The target is a DUF1273 domain-containing protein from Eubacteriales.

Target sequence: MERETTCCFTGHRPDKLPWGEQEEDPRCLALKRKLADALERAFQDGYRHFISGMARGADLYFAEAVLKLRESYPEITLEGARPYEGQASGWPAAEQQRYWKILDQCNYETLVQHRYNRGCMMRRNRYMVDRSKRIIVVYDGGPGGGTAQTLSYAMKQGLEQEILPVE

Starting antibody Fv, with heavy (HC) and light (LC) chains each numbered sequentially: VH: QVQLVQSGAEVKKPGSSVKVSCKASGYTFTSYFMHWVRQAPGQGLEWIGVIDPKYGGPAYNQKFKGRATITADKSTSTAYMELSSLRSEDTAVYYCARLTYDFTLGEYTDGVWGQGTLVTVSS VL: QIQLTQSPSSLSASVGDRVTITCSASSSSGDMYWYQQKPGKAPKAWIYKTSNLQSGVPSRFSGSGSGTDYTLTISSLQPEDFATYYCQQLGNGTFTFGGGTKVEIK

Predicted starting complex, target first:
Amino acid sequence: MERETTCCFTGHRPDKLPWGEQEEDPRCLALKRKLADALERAFQDGYRHFISGMARGADLYFAEAVLKLRESYPEITLEGARPYEGQASGWPAAEQQRYWKILDQCNYETLVQHRYNRGCMMRRNRYMVDRSKRIIVVYDGGPGGGTAQTLSYAMKQGLEQEILPVE
Amino acid sequence: QVQLVQSGAEVKKPGSSVKVSCKASGYTFTSYFMHWVRQAPGQGLEWIGVIDPKYGGPAYNQKFKGRATITADKSTSTAYMELSSLRSEDTAVYYCARLTYDFTLGEYTDGVWGQGTLVTVSS
Amino acid sequence: QIQLTQSPSSLSASVGDRVTITCSASSSSGDMYWYQQKPGKAPKAWIYKTSNLQSGVPSRFSGSGSGTDYTLTISSLQPEDFATYYCQQLGNGTFTFGGGTKVEIK
């Protein structure tokens, strides 16, 4: 996939989202609208390949929004970038089913490494950023954390940023 | 010039379904979320749910989940609310509305309401 | 879920009277919104973000409050102010309305 037409994503997990796990909250519906609009803009700007890190929360919203857009634009491709083989193994059963359903629909699946170690999440994030020209970010503005680190790395690598704030 | 025009009154039997329409004009239908609110005779206002007419993602008041279905047709600028398994306590005036503050889009609106649709459920 | 309690549920007052309607939220959740409804008509947006009057609303209306306690005040009641007034707030992912306050003239 060409770096110049690849867009990746980083965003918060449920513990940093105002609605937590309650995706039927109108605030979650509003975020999903913002994601869909950002993806339409990326498509109109020439982006064709999209990479999700497949974490719980916003990463799954992003992946599902890409799959929805692909129904209208079949040239779109989705890649699931897994940090290690057991990423979803500790999740509730419904969330594990959601994870595998998304991966079954991905055009590409990349396993960044086989086994967990302390650096695997950041290595996956750098894999995505290094292959992308744009990053879409779902972010609360809070200090520290994986989302903030990934955004900082993307800025240093010269990626275009589109930040979708959550309050 | 913003208008929401709803379908006419309906009389229904218990156990049936009703589908109320709401046609929007005077604004870009897909730019704002559409809400449904009902009011039983002599009672207050009760929120049913909301839809994003651009992408079709509805959200519901838990009380109505499983019975209410909110949809939108952007080609005709029309929103719909269907309520199934009707009971006598579902007798109410049903409104579509753009509420005053669209929290979902973070924008102020003028809070436009449809004229209301009376649904009467009687045996 | 936020519960909104309006007081009084109804009142009767003379033209020229000062009228105060209260809305108490079960927990602090942000700004309050107010609607006016006349019999047989749809509600109309009246006050937004606690204290801002919608376009066309007479200056005799005002809104105030913070935390859990909010008011709508009519400084000099007029015959056209006969209506039911509802408060409304977004709380915990749902839109909640107060029970309404019916204002009757004389």

All structures here are modeled, and every effect on binding is a prediction rather than a measurement.

## Design 1: HC P58T

HC Pro58, in CDR-H2, only grazes target Leu29. With threonine in its place, computed binding goes up sharply, and this design becomes the template for subsequent mutations.

Thr58 also just grazes Leu29, but HC Phe33 now rests against target Arg33, and LC Gly93 gains a backbone hydrogen bond to target Asp25. The benefit is probably indirect: removing proline's backbone constraint may let the antibody settle differently.

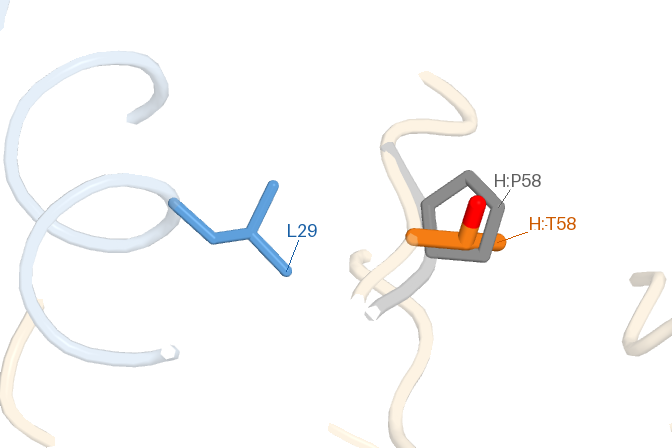
HC P58T beside target Leu29, with the old side chain gray, the new one orange and the target blue. Here and below, any dashes link polar atoms that lie close in one sampled model; the description keeps to bonds found in a majority of the models.

## Design 2: HC F103L

HC Phe103, in CDR-H3, lies against target Arg27 and Ala30. The leucine variant is predicted to bind better and becomes the template. Leu103 contacts target Pro26 instead, suggesting that a smaller hydrophobic side chain fits the start of this helix more comfortably.

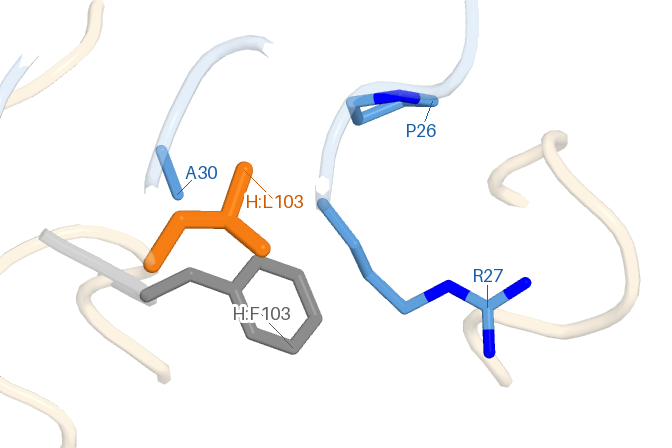
HC F103L with target Pro26, Arg27 and Ala30.

## Design 3: HC Y55F and LC N92G

HC Tyr55, in CDR-H2, sits against target Arg33, Ala36 and Asp37 and hydrogen-bonds to Asp37. LC Asn92, in CDR-L3, brushes target Asp25 and Arg27. The double mutant is inferior by the score, so the template stays.

HC Phe55 keeps Arg33 and Ala36 but loses Asp37, and LC Gly92 makes no lasting contact. HC Lys54 gains a salt bridge to target Glu40. The missing hydroxyl is a plausible cost, though this design alone cannot separate the two mutations.

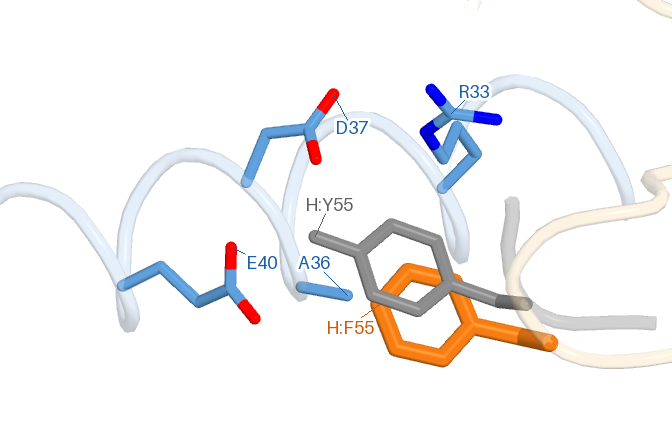
HC Y55F with target Arg33, Ala36, Asp37 and Glu40.

## Design 4: HC A59R

HC Ala59, in CDR-H2, rests on target Pro26. Arginine sends computed binding down steeply and is dropped. The model cannot place this variant reliably, so its contacts are unknown. A long, charged side chain may not fit where a methyl group meets the proline.

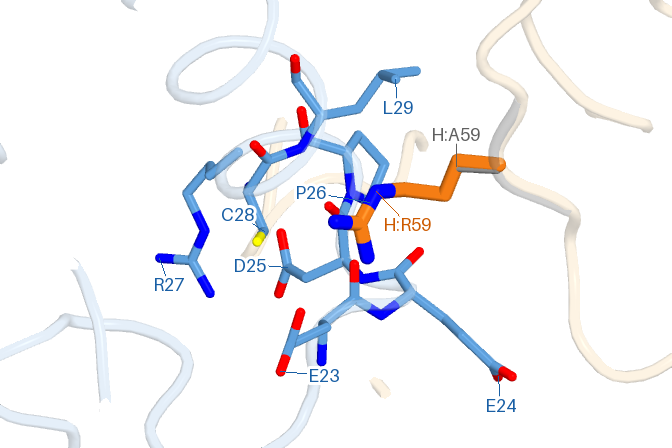
HC A59R laid onto the template's pose, with target residues Glu23 through Leu29.

## Design 5: HC Y55F

Made alone, this mutation removes only the hydroxyl through which HC Tyr55 bonds to target Asp37. The variant is predicted to bind far worse and is not kept.

The ring still meets target Arg33 and Ala36, which points to the lost Asp37 interaction as the cause. The milder loss in design 3 suggests that LC N92G partly compensates when phenylalanine is present.

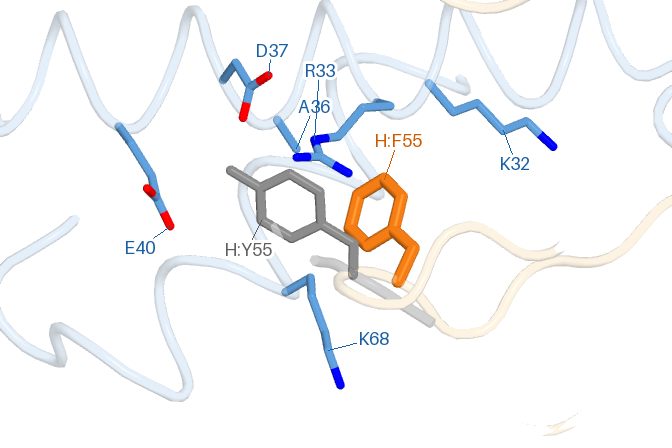
HC Y55F amid target residues including Arg33, Ala36 and Asp37.

## Design 6: HC Y55W

Tryptophan replaces HC Tyr55 against target Arg33, Ala36 and Asp37. Computed binding goes down, and tyrosine stays. Trp55 holds the first two contacts but loses Asp37. Its ring nitrogen can donate a hydrogen bond, but apparently not from a suitable position.

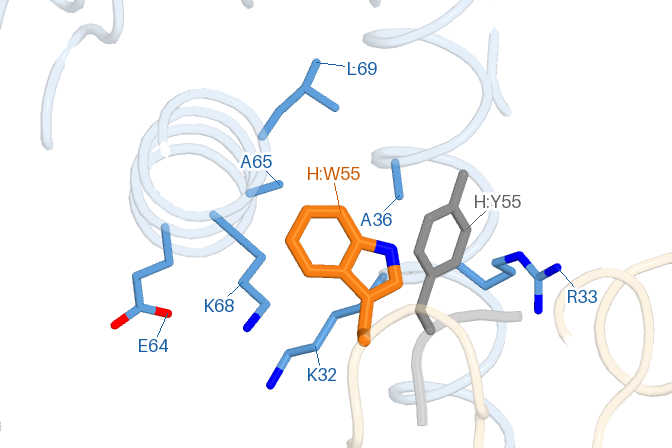
HC Y55W amid target residues including Lys32, Arg33 and Ala36.

## Design 7: LC L90E

LC Leu90, in CDR-L3, leans on target Arg27. The glutamate variant is far inferior by the score and is set aside. No dependable pose emerges. Although glutamate could in principle pair with arginine, the result suggests that this spot favors nonpolar contact or tolerates a partly buried charge poorly.

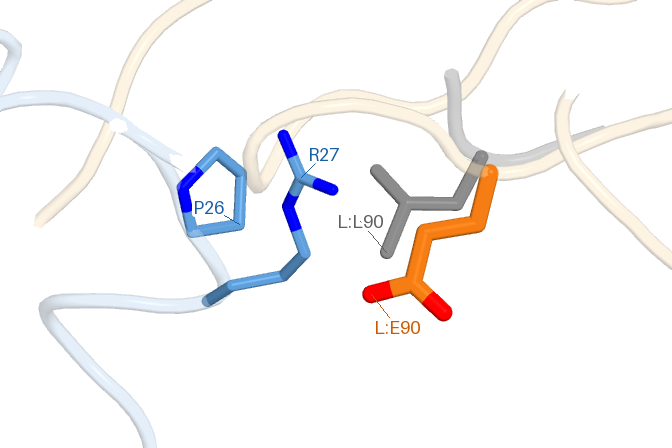
LC L90E laid onto the template's pose, with target Pro26 and Arg27.

## Design 8: HC T58F

HC Thr58 has only glancing contact with target Leu29. With phenylalanine, the design is predicted to bind worse, so threonine remains. The ring adds no real contact, and HC Lys65 stops packing against target Glu24. The extra bulk may shift this part of the chain.

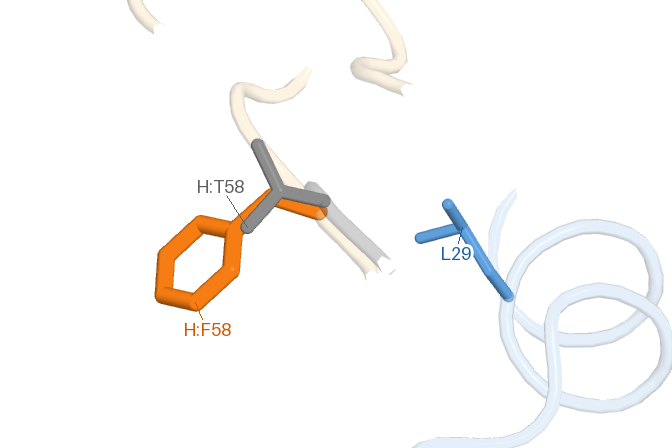
HC T58F beside target Leu29.

## Design 9: HC T104V

HC Thr104, in CDR-H3, touches target Arg33. Valine leaves computed binding about level, and the template is unchanged. The similarly shaped Val104 keeps the contact, so the hydroxyl appears dispensable here.

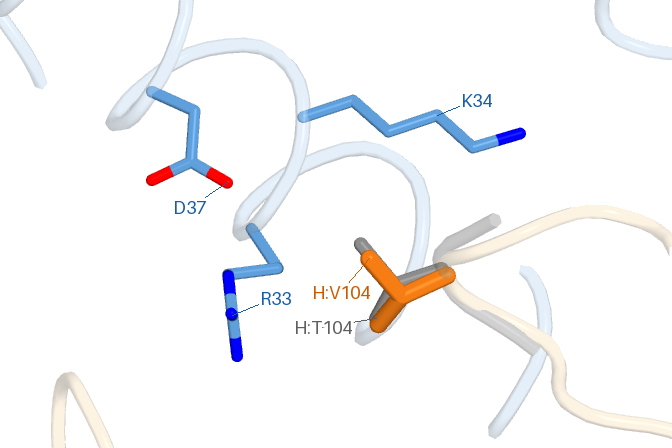
HC T104V with target Arg33, Lys34 and Asp37.

## Design 10: HC L103E

HC Leu103 lies against target Pro26. Glutamate is inferior by the score and is not adopted. Glu103 finds no stable partner on the target, probably because a carboxylate prefers water to the nonpolar proline ring.

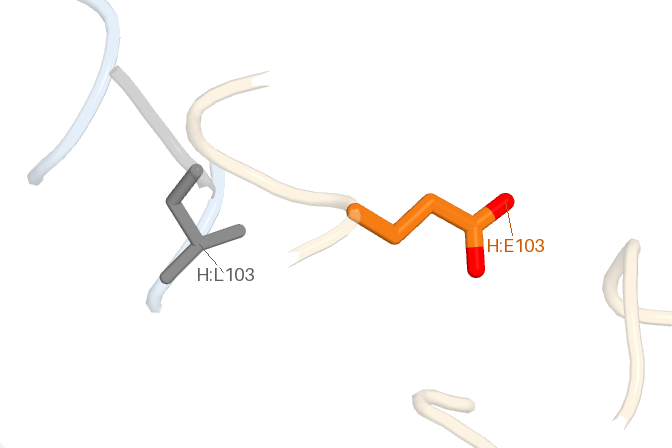
HC L103E with the template laid onto the new pose and no target residue near enough to draw.

## Design 11: HC Y55H

Histidine takes the place of HC Tyr55, which spans target Arg33, Ala36 and Asp37. Computed binding goes down markedly, and the template keeps tyrosine. His55 retains only Ala36. The smaller ring seems unable either to cover Arg33 or to reach Asp37.

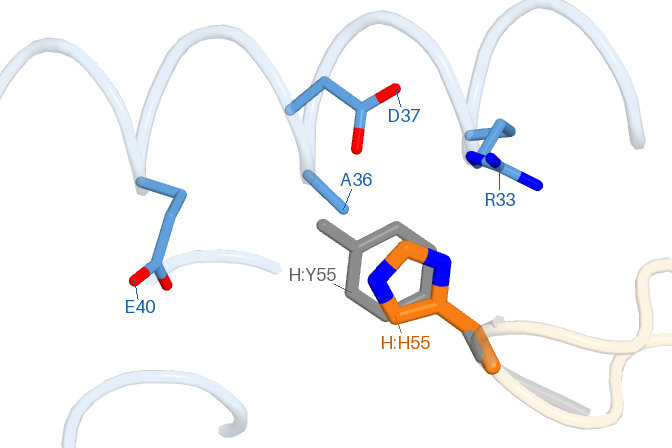
HC Y55H with target Arg33, Ala36, Asp37 and Glu40.

## Design 12: LC G93I

LC Gly93, in CDR-L3, makes a backbone hydrogen bond to target Asp25. The isoleucine variant is predicted to bind worse and is discarded. It keeps that bond and adds contact with target Gln22, so the contacts do not explain the loss. The loop may need a conformation that glycine adopts more easily.

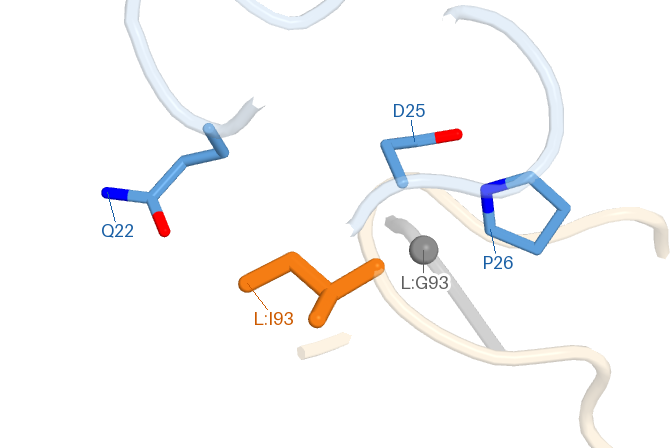
LC G93I with target Gln22, Asp25 and Pro26.

## Design 13: LC N92P

LC Asn92 skims target Asp25 and Arg27. Proline is roughly equivalent by the score, and asparagine stays. Pro92 makes the same faint contacts, suggesting that this side chain contributes little. HC Lys65 again loses its packing against target Glu24, so that loss alone is unlikely to explain design 8.

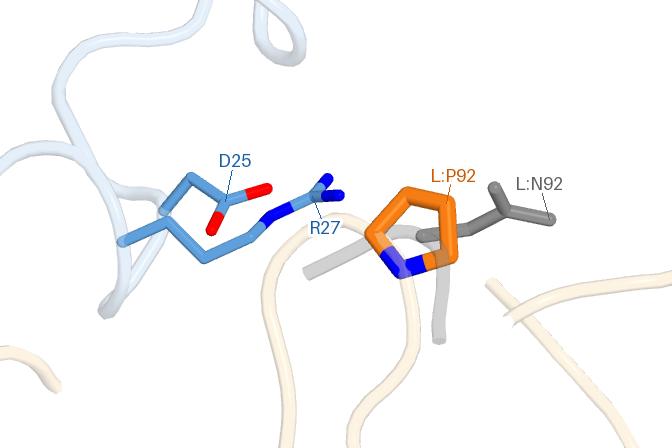
LC N92P with target Asp25 and Arg27.

## Design 14: HC L99D and LC F95Y

HC Leu99, in CDR-H3, has no consistent target contact, while LC Phe95, in CDR-L3, rests on target Pro26. With both mutations, the design is superior by the score and becomes the template.

HC Asp99 likewise makes no consistent contact, and LC Tyr95 stays on Pro26. Elsewhere, HC Leu103 gains contact with target Arg33 and LC Leu90 with target Pro26, while HC Lys65 loses its packing against target Glu24. The two CDR3 loops may sit more snugly, but neither mutation can be credited separately.

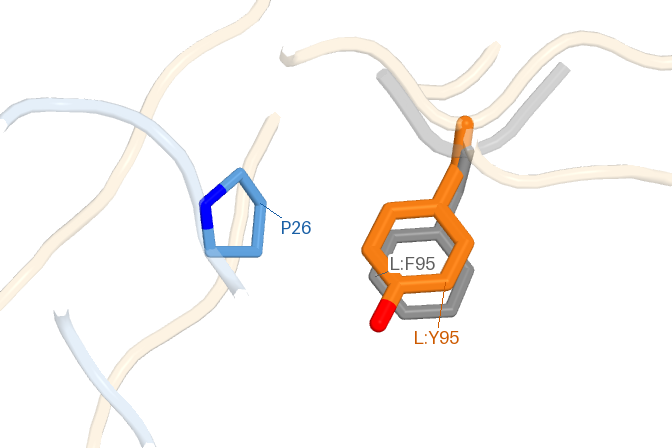
LC F95Y beside target Pro26.

## Design 15: HC Y55T

In this template, HC Tyr55 covers target Arg33 and Ala36 and still hydrogen-bonds to Asp37. With threonine, computed binding goes far down, and the mutation is dropped. Thr55 scarcely reaches Arg33 and Ala36, the hydrogen bond is gone, and HC Phe33 also loses Arg33. A hydroxyl apparently needs the ring's reach to be useful here.

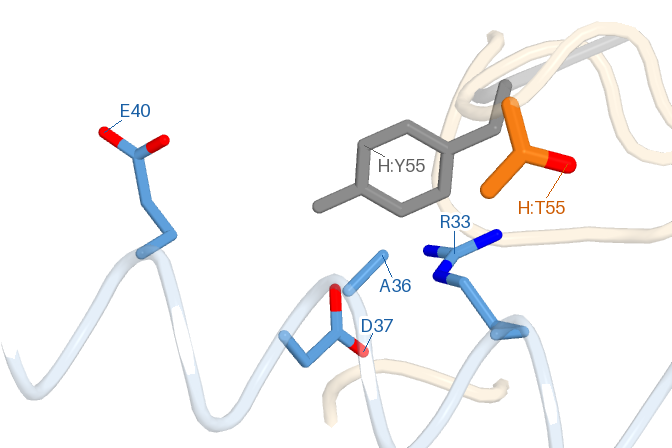
HC Y55T with target Arg33, Ala36, Asp37 and Glu40.

## Design 16: HC F33Y

HC Phe33, in CDR-H1, nestles against target Leu29, Ala30 and Arg33. The tyrosine variant is predicted to bind far worse, so phenylalanine stays. The pose is too uncertain to interpret, but the added hydroxyl may lack room or a polar partner against the helix.

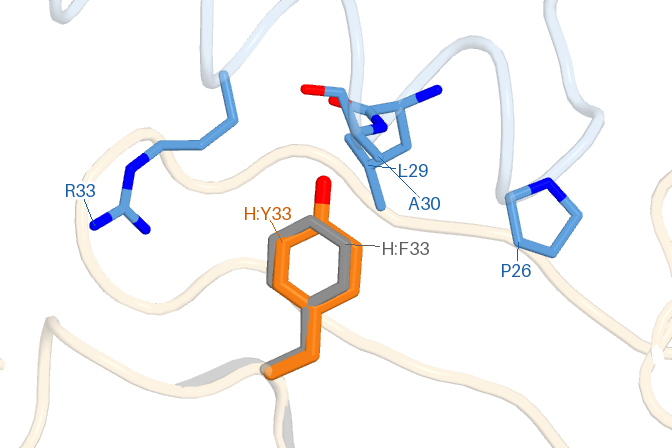
HC F33Y laid onto the template's pose, with target Pro26, Leu29, Ala30 and Arg33.

## What the predictions favor

Design 14 is the best overall. It carries HC P58T, L99D and F103L with LC F95Y, and is predicted to bind far better than the starting antibody, with a confidently modeled interface.

Final sequence: VH: QVQLVQSGAEVKKPGSSVKVSCKASGYTFTSYFMHWVRQAPGQGLEWIGVIDPKYGGTAYNQKFKGRATITADKSTSTAYMELSSLRSEDTAVYYCARDTYDLTLGEYTDGVWGQGTLVTVSS VL: QIQLTQSPSSLSASVGDRVTITCSASSSSGDMYWYQQKPGKAPKAWIYKTSNLQSGVPSRFSGSGSGTDYTLTISSLQPEDFATYYCQQLGNGTYTFGGGTKVEIK

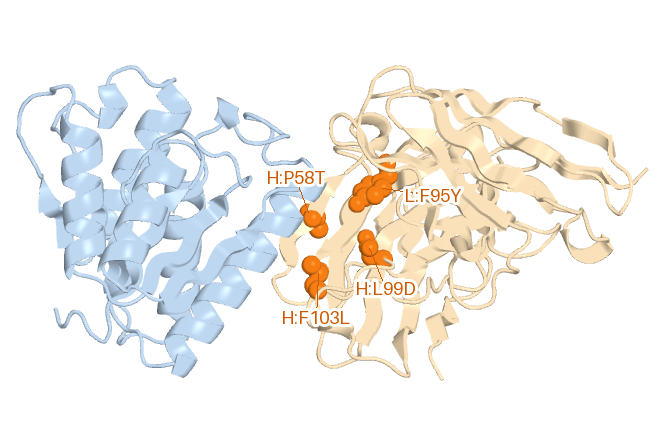
The final complex, with the target pale blue, the binder pale orange and side chains that differ from the start as orange spheres.

The predictions favor a binder that covers the target's helical surface from Pro26 to Asp37. Target Pro26 is surrounded by HC Trp47, HC Ala59, LC Leu90 and LC Tyr95. Here the models prefer a small side chain at HC 59, a nonpolar one at LC 90 and an aromatic ring retained at LC 95. In the adjoining target loop, Asp25 takes a backbone hydrogen bond from LC Gly93, and Glu24 forms a salt bridge with HC Lys65.

Farther along, target Arg33 takes a salt bridge from HC Asp52 and a backbone hydrogen bond from HC Thr30, while target Asp37 pairs with HC Lys54. These three binder positions are untested. The strongest evidence is for tyrosine at HC 55, the only residue tried that both covers the helix and bonds to Asp37. Phenylalanine is favored at HC 33, leucine at HC 103 and threonine at HC 58, while HC 104 tolerates valine and LC 92 tolerates proline.

The predictions argue against putting charges into the nonpolar contacts at HC 59, HC 103 and LC 90, adding bulk at HC 58 or LC 93, adding a hydroxyl to HC Phe33, or replacing HC Tyr55.